The starting design was a 67-residue minibinder, two helices joined by a loop rich in glycine and aspartate. Its target was a Hedgehog/Intein (Hint) domain-containing protein from Alphaproteobacteria.

Target sequence: MARAGGRSNACEAGLAPGTTVLTLDGAIPVEFLNPGDRVITRRGVRTLKTIMRHNLPEGTPRVVVSADALGGKPATDIILMPGQRVLVRDWRAQALWGKDIAAPQAARLVDGEFIRTETKGRQIMLSLYFGAPEILYADGLELASADKPKVAAKA

Starting design: QKSSEALKRFIRQIISMIKLFLRARREALNNGGGGDDDDEDDIDFDKFMENLLEVFKEMIEEFLKSL

This is the structural model for those sequences.
Amino acid sequence: MARAGGRSNACEAGLAPGTTVLTLDGAIPVEFLNPGDRVITRRGVRTLKTIMRHNLPEGTPRVVVSADALGGKPATDIILMPGQRVLVRDWRAQALWGKDIAAPQAARLVDGEFIRTETKGRQIMLSLYFGAPEILYADGLELASADKPKVAAKA
Amino acid sequence: QKSSEALKRFIRQIISMIKLFLRARREALNNGGGGDDDDEDDIDFDKFMENLLEVFKEMIEEFLKSL
């Protein structure tokens, strides 16, 4: 991996090892997924195309969402990248965006109470790609895949 | 003991709501100067307060049901 100078494959979305992802074979820890696995998404079953492993050095911020912080979810604490989009369906969606459902980046949910920034230690994150943006289910949360939305061809 | 923990969680939810609301307002004001949305420059404080009050009412109702 190139470490300097260019546009990089920096981790904007990813899951820590131990986080389970809902698949046709049940909830499977993300570190045991392989390309070709059939993952359950909001749009149906999608084939996992690529998994990228990112080793985040000491000091790299990530967001820790405490158990039950988001309307009874997640079941256990979950670690998300600050740029990870999370579907939110609880009081936050109405209070902050006036909607029943919002998809903010995790960083915007940091409140120092239930959802906090963590920088201590190194962190492995696994980014999942399906070839198109998808919403997957991880430990009860609805999370955007690492795929980037396609920019429509400009006419 | 259960009602003590419920009260603590309720208070923390109120604090979270206030912190998030103030942060969202601050970010909206900072982004209004150059974003891709011109009506974001004119933050409707009344709408923000209306949303806050409605959510606060719902949180109180849920808390009272849990007692």

Helix 1 made most of the contacts. Its Ser16, Met17 and Leu20 lay against the target's Trp91, while Arg12, Ser16, Lys19 and Arg23 made polar contacts along the target's Ala107–Glu113 stretch. Helix 2 rested Asn51, Val55 and Met59 on the patch around the target's Trp91 and Ala95. All structures and effects here were computed, not measured, by comparing predicted interfaces.

## Mutant 1

Our model suggested that Ser16Met with Phe21Leu hindered recognition of the target. No reliable pose emerged. The binder's Ser16 had sat among the target's Trp91, Asp111, Glu113 and Phe114, hydrogen bonding to Asp111, and methionine may have been too bulky there. Phe21 had no steady target contact but could have supported the fold.

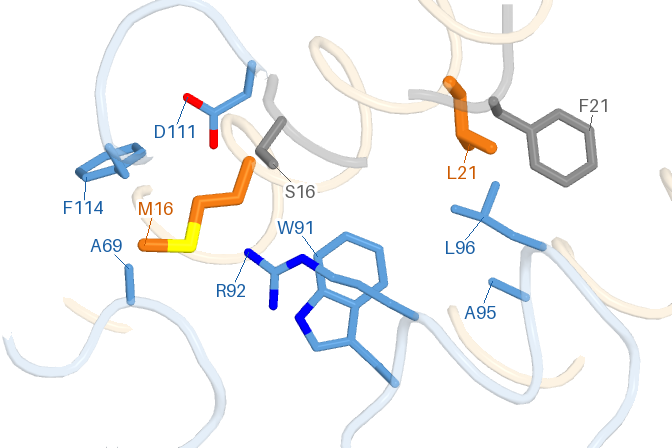
Ser16Met and Phe21Leu near the target's Trp91, Asp111 and Phe114, with old side chains gray, new ones orange and target residues blue. The close-ups each come from a single predicted structure, whose polar contacts are dashed; some don't hold up in repeat predictions, and the text doesn't count them.

## Mutant 2

Ser16Ala and Val55Thr, one in each helix, left predicted binding about as it was. Ala16 gave up the hydrogen bond to the target's Asp111 and the packing on Trp91, while Thr55 kept the target's Trp91 and Ala95 but lost Gln94. The serine hydroxyl appeared dispensable in this pairing.

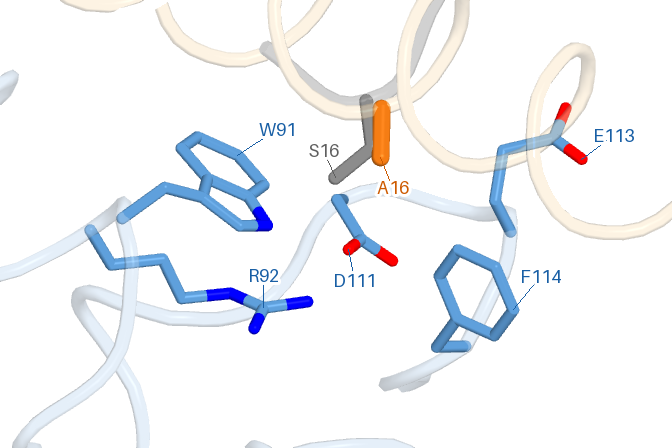
Ser16Ala beside the target's Trp91, Asp111, Glu113 and Phe114.

## Mutant 3

Asp42Ala, compared with the working design (still the starting sequence), was predicted to preserve affinity. Neither side chain at this loop position touched the target steadily.

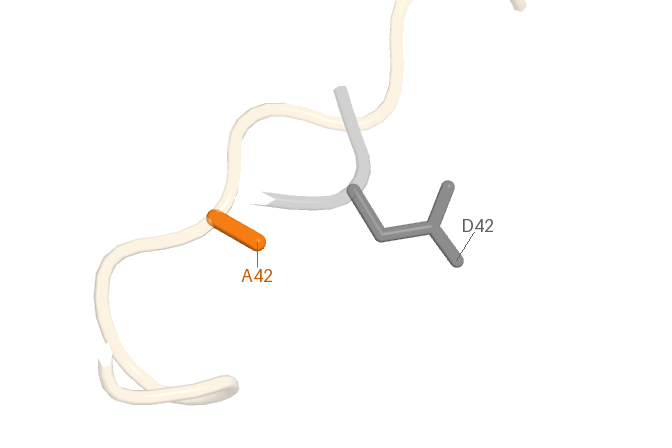
Asp42Ala, with the old binder laid onto the new pose and no target residue close enough to draw.

## Mutant 4

Introducing Phe21Gly, Asn51Gln and Val55Met lowered predicted affinity. The model found no dependable pose. The binder's Asn51 and Val55 had both rested on the target's Ala95, where longer side chains may have fitted poorly. Alternatively, glycine may have destabilized helix 1.

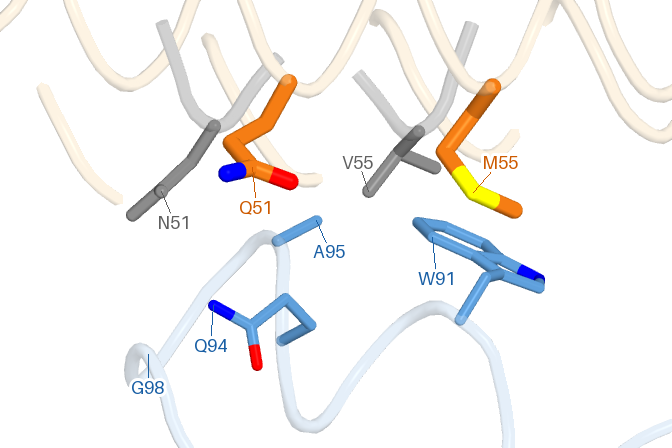
Asn51Gln and Val55Met near the target's Trp91, Gln94 and Ala95.

## Mutant 5

The Arg9Trp mutant was expected to bind about the same. It exchanged a hydrogen bond to the backbone of the target's Asp68 for packing on Phe114, apparently an even trade.

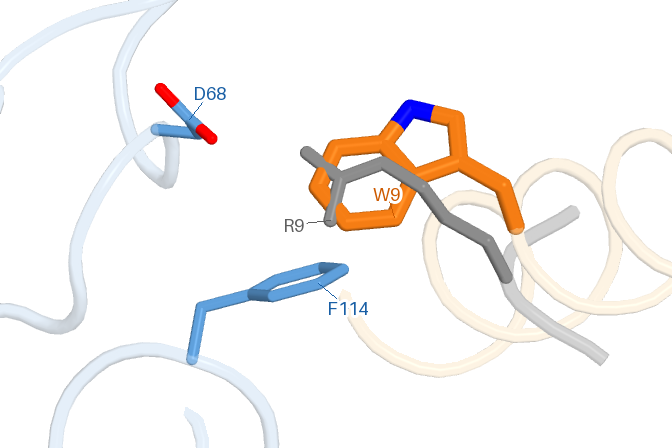
Arg9Trp with the target's Asp68 and Phe114.

## Mutant 6

Our model suggested that Lys19Arg, Arg23Lys and Val55Thr together enhanced recognition, and this became the working design. Arg19 kept the salt bridge to the target's Glu113 and added hydrogen bonds to the backbone of Asp111 and Gly112, as arginine's branched tip allows. Lys23 still bonded to the backbone of the target's Ala107 and Val110, and Thr55 gained a hydrogen bond to that of Ala95. No mutation was tested alone.

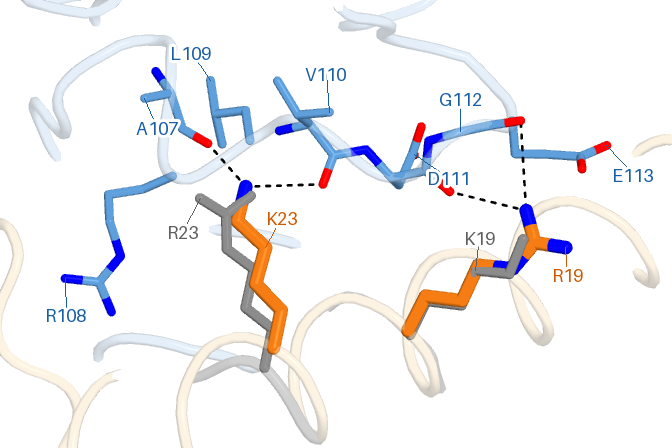
Arg23Lys and Lys19Arg along the target's Ala107–Glu113 stretch.

## Mutant 7

Asp42Ala, retried in the new background, left predicted binding essentially unchanged. Both side chains only grazed the target's Trp97 and Arg108. The binder's Asp41 gained a salt bridge to that arginine, while helix 2 lost some contacts with the target's Ala95.

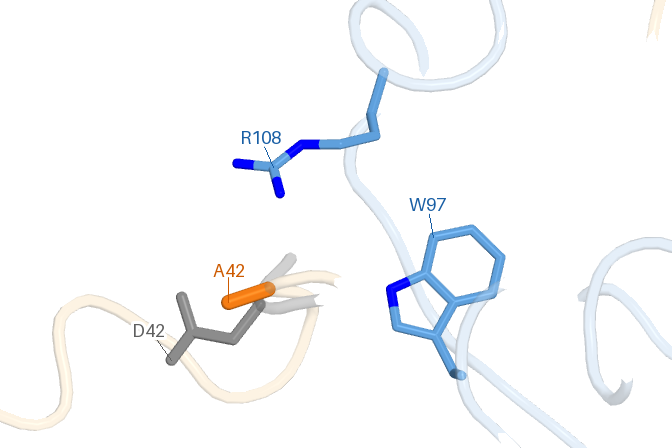
Asp42Ala near the target's Trp97 and Arg108.

## Mutant 8

Gln13Asn, Asp42Ala and Met49Ser, compared with the working design, were predicted to enhance affinity, and all were kept. The shorter Asn13 packed on the target's Trp91 as well as Phe114. Ala42 hardly reached the target, and position 49 had no steady contact before or after. Since Asp42Ala alone had been neutral, Asn13 was a plausible but unproven source of the gain.

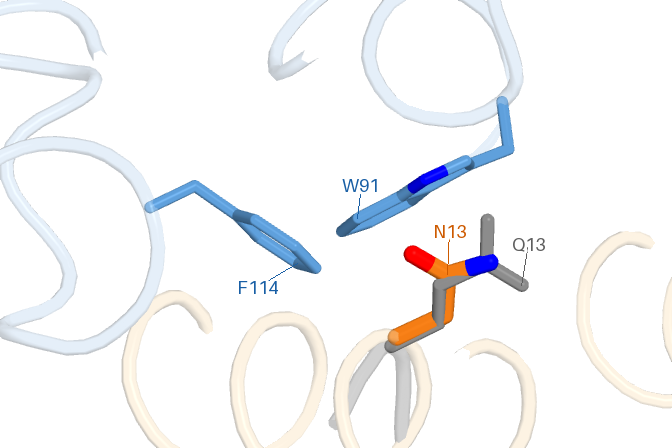
Gln13Asn with the target's Trp91 and Phe114.

## Mutant 9

Introducing Ile43Val raised predicted affinity, and the mutation was carried forward. Isoleucine had packed on the target's Trp97, whereas valine touched both Leu96 and Trp97, perhaps because the smaller residue let the loop settle closer. Helix 1 contacts also changed: Asn13 gained a hydrogen bond to the target's Trp91, and Arg12 swapped the target's Glu113 backbone for a salt bridge with Asp68.

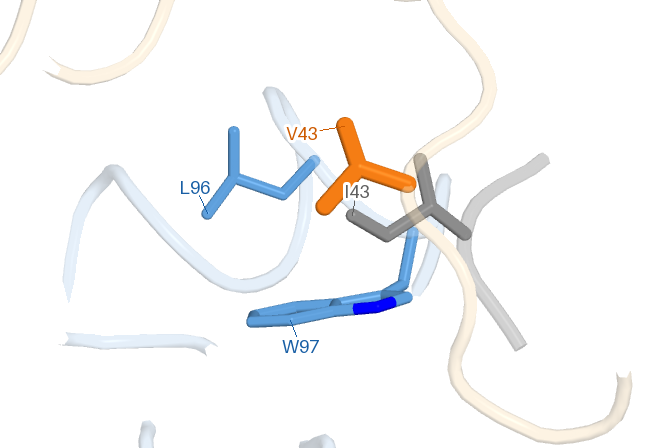
Ile43Val against the target's Leu96 and Trp97.

## Mutant 10

The Asp38Glu mutant was expected to bind much as before. The aspartate had only brushed the target's Arg3 and Gly6, and the longer glutamate found no steady partner.

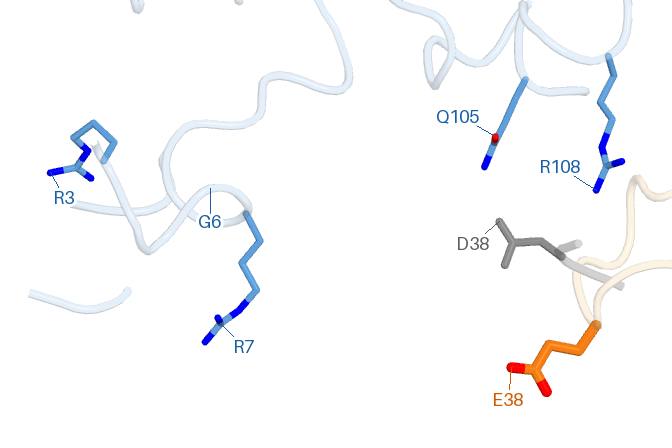
Asp38Glu near the target's Arg3, Gly6 and Arg108.

## Mutant 11

Our model suggested that Asn13Arg, Lys23Arg and Phe48Arg severely hindered recognition. The pose shifted. Arg13 lost the target's Trp91 and brought a positive charge close to its Arg92. Arg48 made additional contacts, but placed a charge on the target's largely nonpolar Ala95–Gly98 surface, where phenylalanine had packed. Either could have been costly, while Arg23 still bonded to the target's backbone.

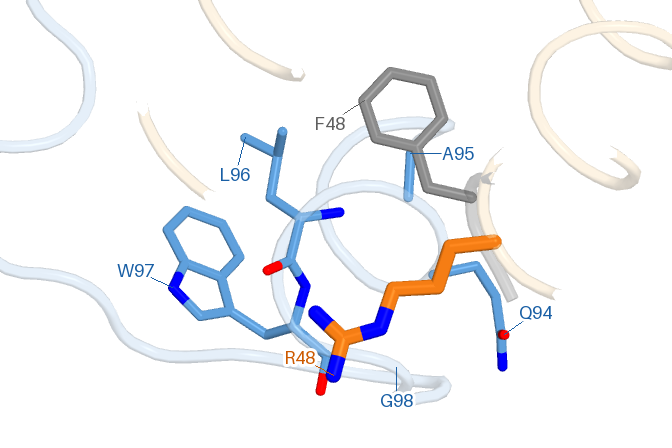
Phe48Arg beside the target's Ala95, Leu96 and Trp97, with the old binder laid onto the new pose.

## Mutant 12

Lys23Val, Glu27Ser and Phe48Trp, spread over both helices, greatly weakened predicted binding. Valine could not replace lysine's hydrogen bonds to the backbone of the target's Ala107 and Val110, a likely cost. Ser27 lost only a marginal contact with the target's Arg108. Trp48 added packing on the target's Trp91, but the binder's Val43 came off Trp97, so the larger ring may also have contributed.

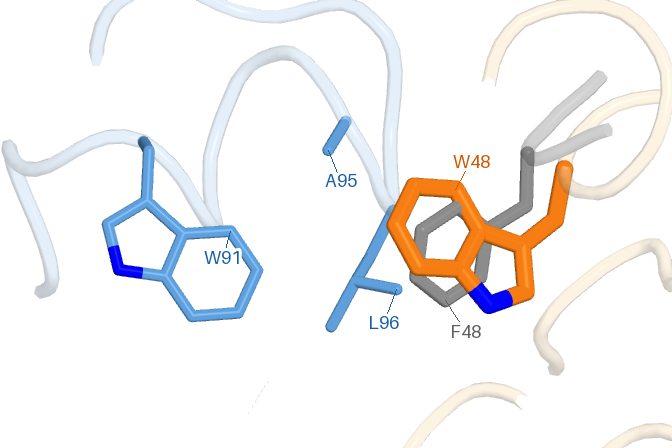
Phe48Trp against the target's Trp91, Ala95 and Leu96.

## Mutant 13

Arg19Ile, Asp37Tyr and Phe48Leu were predicted to reduce affinity relative to the working design. Ile19 lost the hydrogen bond to the backbone of the target's Asp111 and the packing on Glu113. Tyr37 gave up a salt bridge with the target's Arg108, and Leu48 kept the target's Leu96 but lost Ala95. Any of these losses could have mattered.

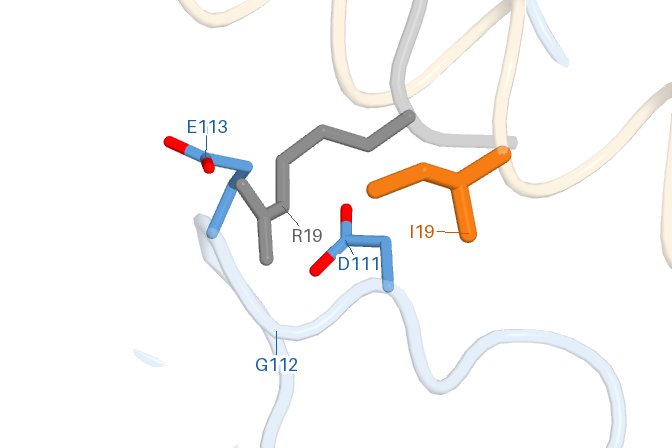
Arg19Ile beside the target's Asp111, Gly112 and Glu113.

## Mutant 14

Introducing Met17Leu and Lys47Phe raised predicted affinity, and both joined the working design. Leu17 packed on the target's Trp91 as methionine had. Lys47 had made no steady contact, whereas Phe47 covered the target's Leu96, Trp97 and Gly98, a surface suited to an aromatic ring. That packing was the likelier explanation, although the mutations were not separated.

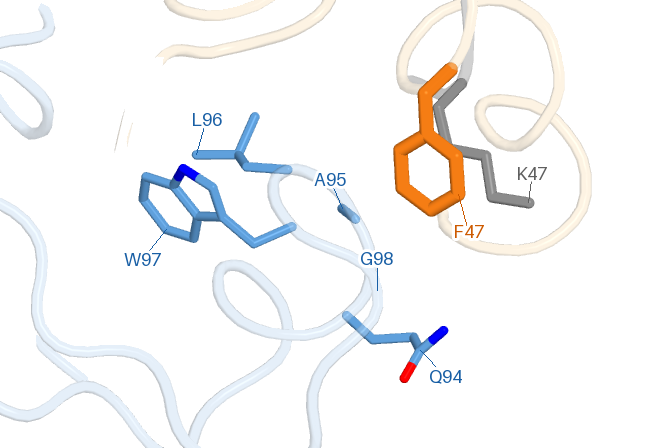
Lys47Phe against the target's Leu96, Trp97 and Gly98.

## Mutant 15

The mutant carrying Ser16Pro, Asp39Ile and Ala42Ile was expected to bind worse. Pro16 lost the hydrogen bond to the target's Asp111 and may have distorted helix 1. Both isoleucines packed on the target's Arg108, but the binder's Asp37 and Asp39 salt bridges to it were gone, as was Ala42's backbone hydrogen bond to the target's Trp97.

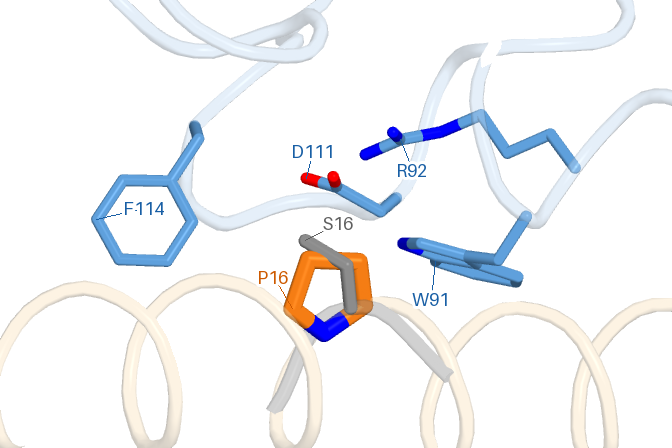
Ser16Pro among the target's Trp91, Asp111 and Phe114.

## Mutant 16

Our model suggested that Arg19Tyr hindered recognition. Tyrosine packed on the target's Val110 and Asp111 but lost the Glu113 salt bridge and the hydrogen bond to the Asp111 backbone. As with isoleucine earlier, an uncharged side chain seemed a poor match for this acidic loop.

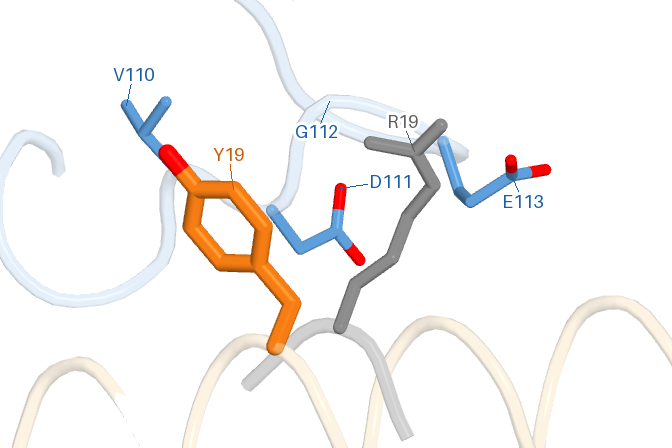
Arg19Tyr beside the target's Val110, Asp111 and Glu113.

## Mutant 17

Asn13Arg, alone in helix 1 this time, weakened predicted binding. Asparagine had both packed on and hydrogen bonded to the target's Trp91, while arginine touched only Phe114. A long, charged side chain appeared unsuited to this position, consistent with mutant 11.

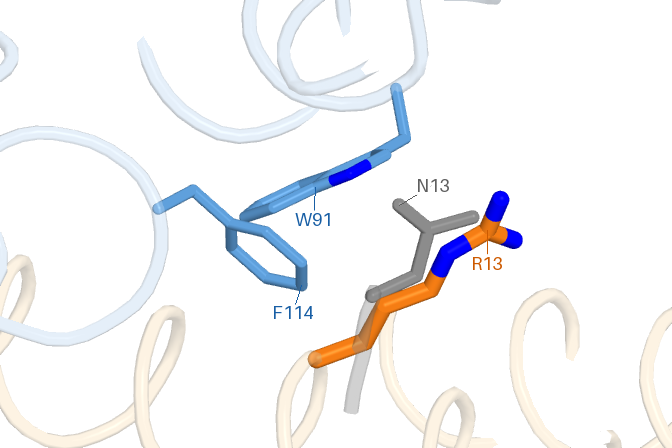
Asn13Arg with the target's Trp91 and Phe114.

## The final design and what the target favored

Mutant 14 was the best overall, with a confidently modelled interface and far better predicted binding than the start. It carried Gln13Asn, Met17Leu, Lys19Arg, Arg23Lys, Asp42Ala, Ile43Val, Lys47Phe, Met49Ser and Val55Thr.

Final design: QKSSEALKRFIRNIISLIRLFLKARREALNNGGGGDDDDEDAVDFDFFSENLLETFKEMIEEFLKSL

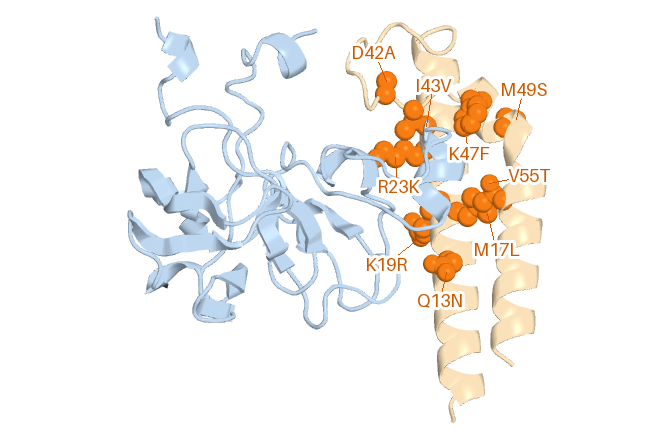
The final complex, with the target pale blue, the binder pale orange and side chains that differ from the start as orange spheres.

The predictions favored close packing around the target's Trp91, with asparagine at binder position 13, a small residue at 16 and nonpolar side chains at 17, 20 and 59. They favored covering the target's Ala95–Gly98 surface with the binder's Val43, Phe47, Phe48 and Thr55.

Around this core, the best design matched the target's polar groups: arginines at binder positions 9 and 12 for Asp68, arginine at 19 for Glu113 and the Asp111 backbone, and lysine at 23 for the Ala107 and Val110 backbone. Binder aspartates at 37, 39 and 41 paired with the target's Arg108.

The clearest things to avoid, each tested alone, were arginine at binder position 13 and tyrosine at 19. Evidence from combined mutations also argued against methionine or proline at 16, valine at 23, replacing Phe21 or Phe48, and removing the charge at 37 or 39.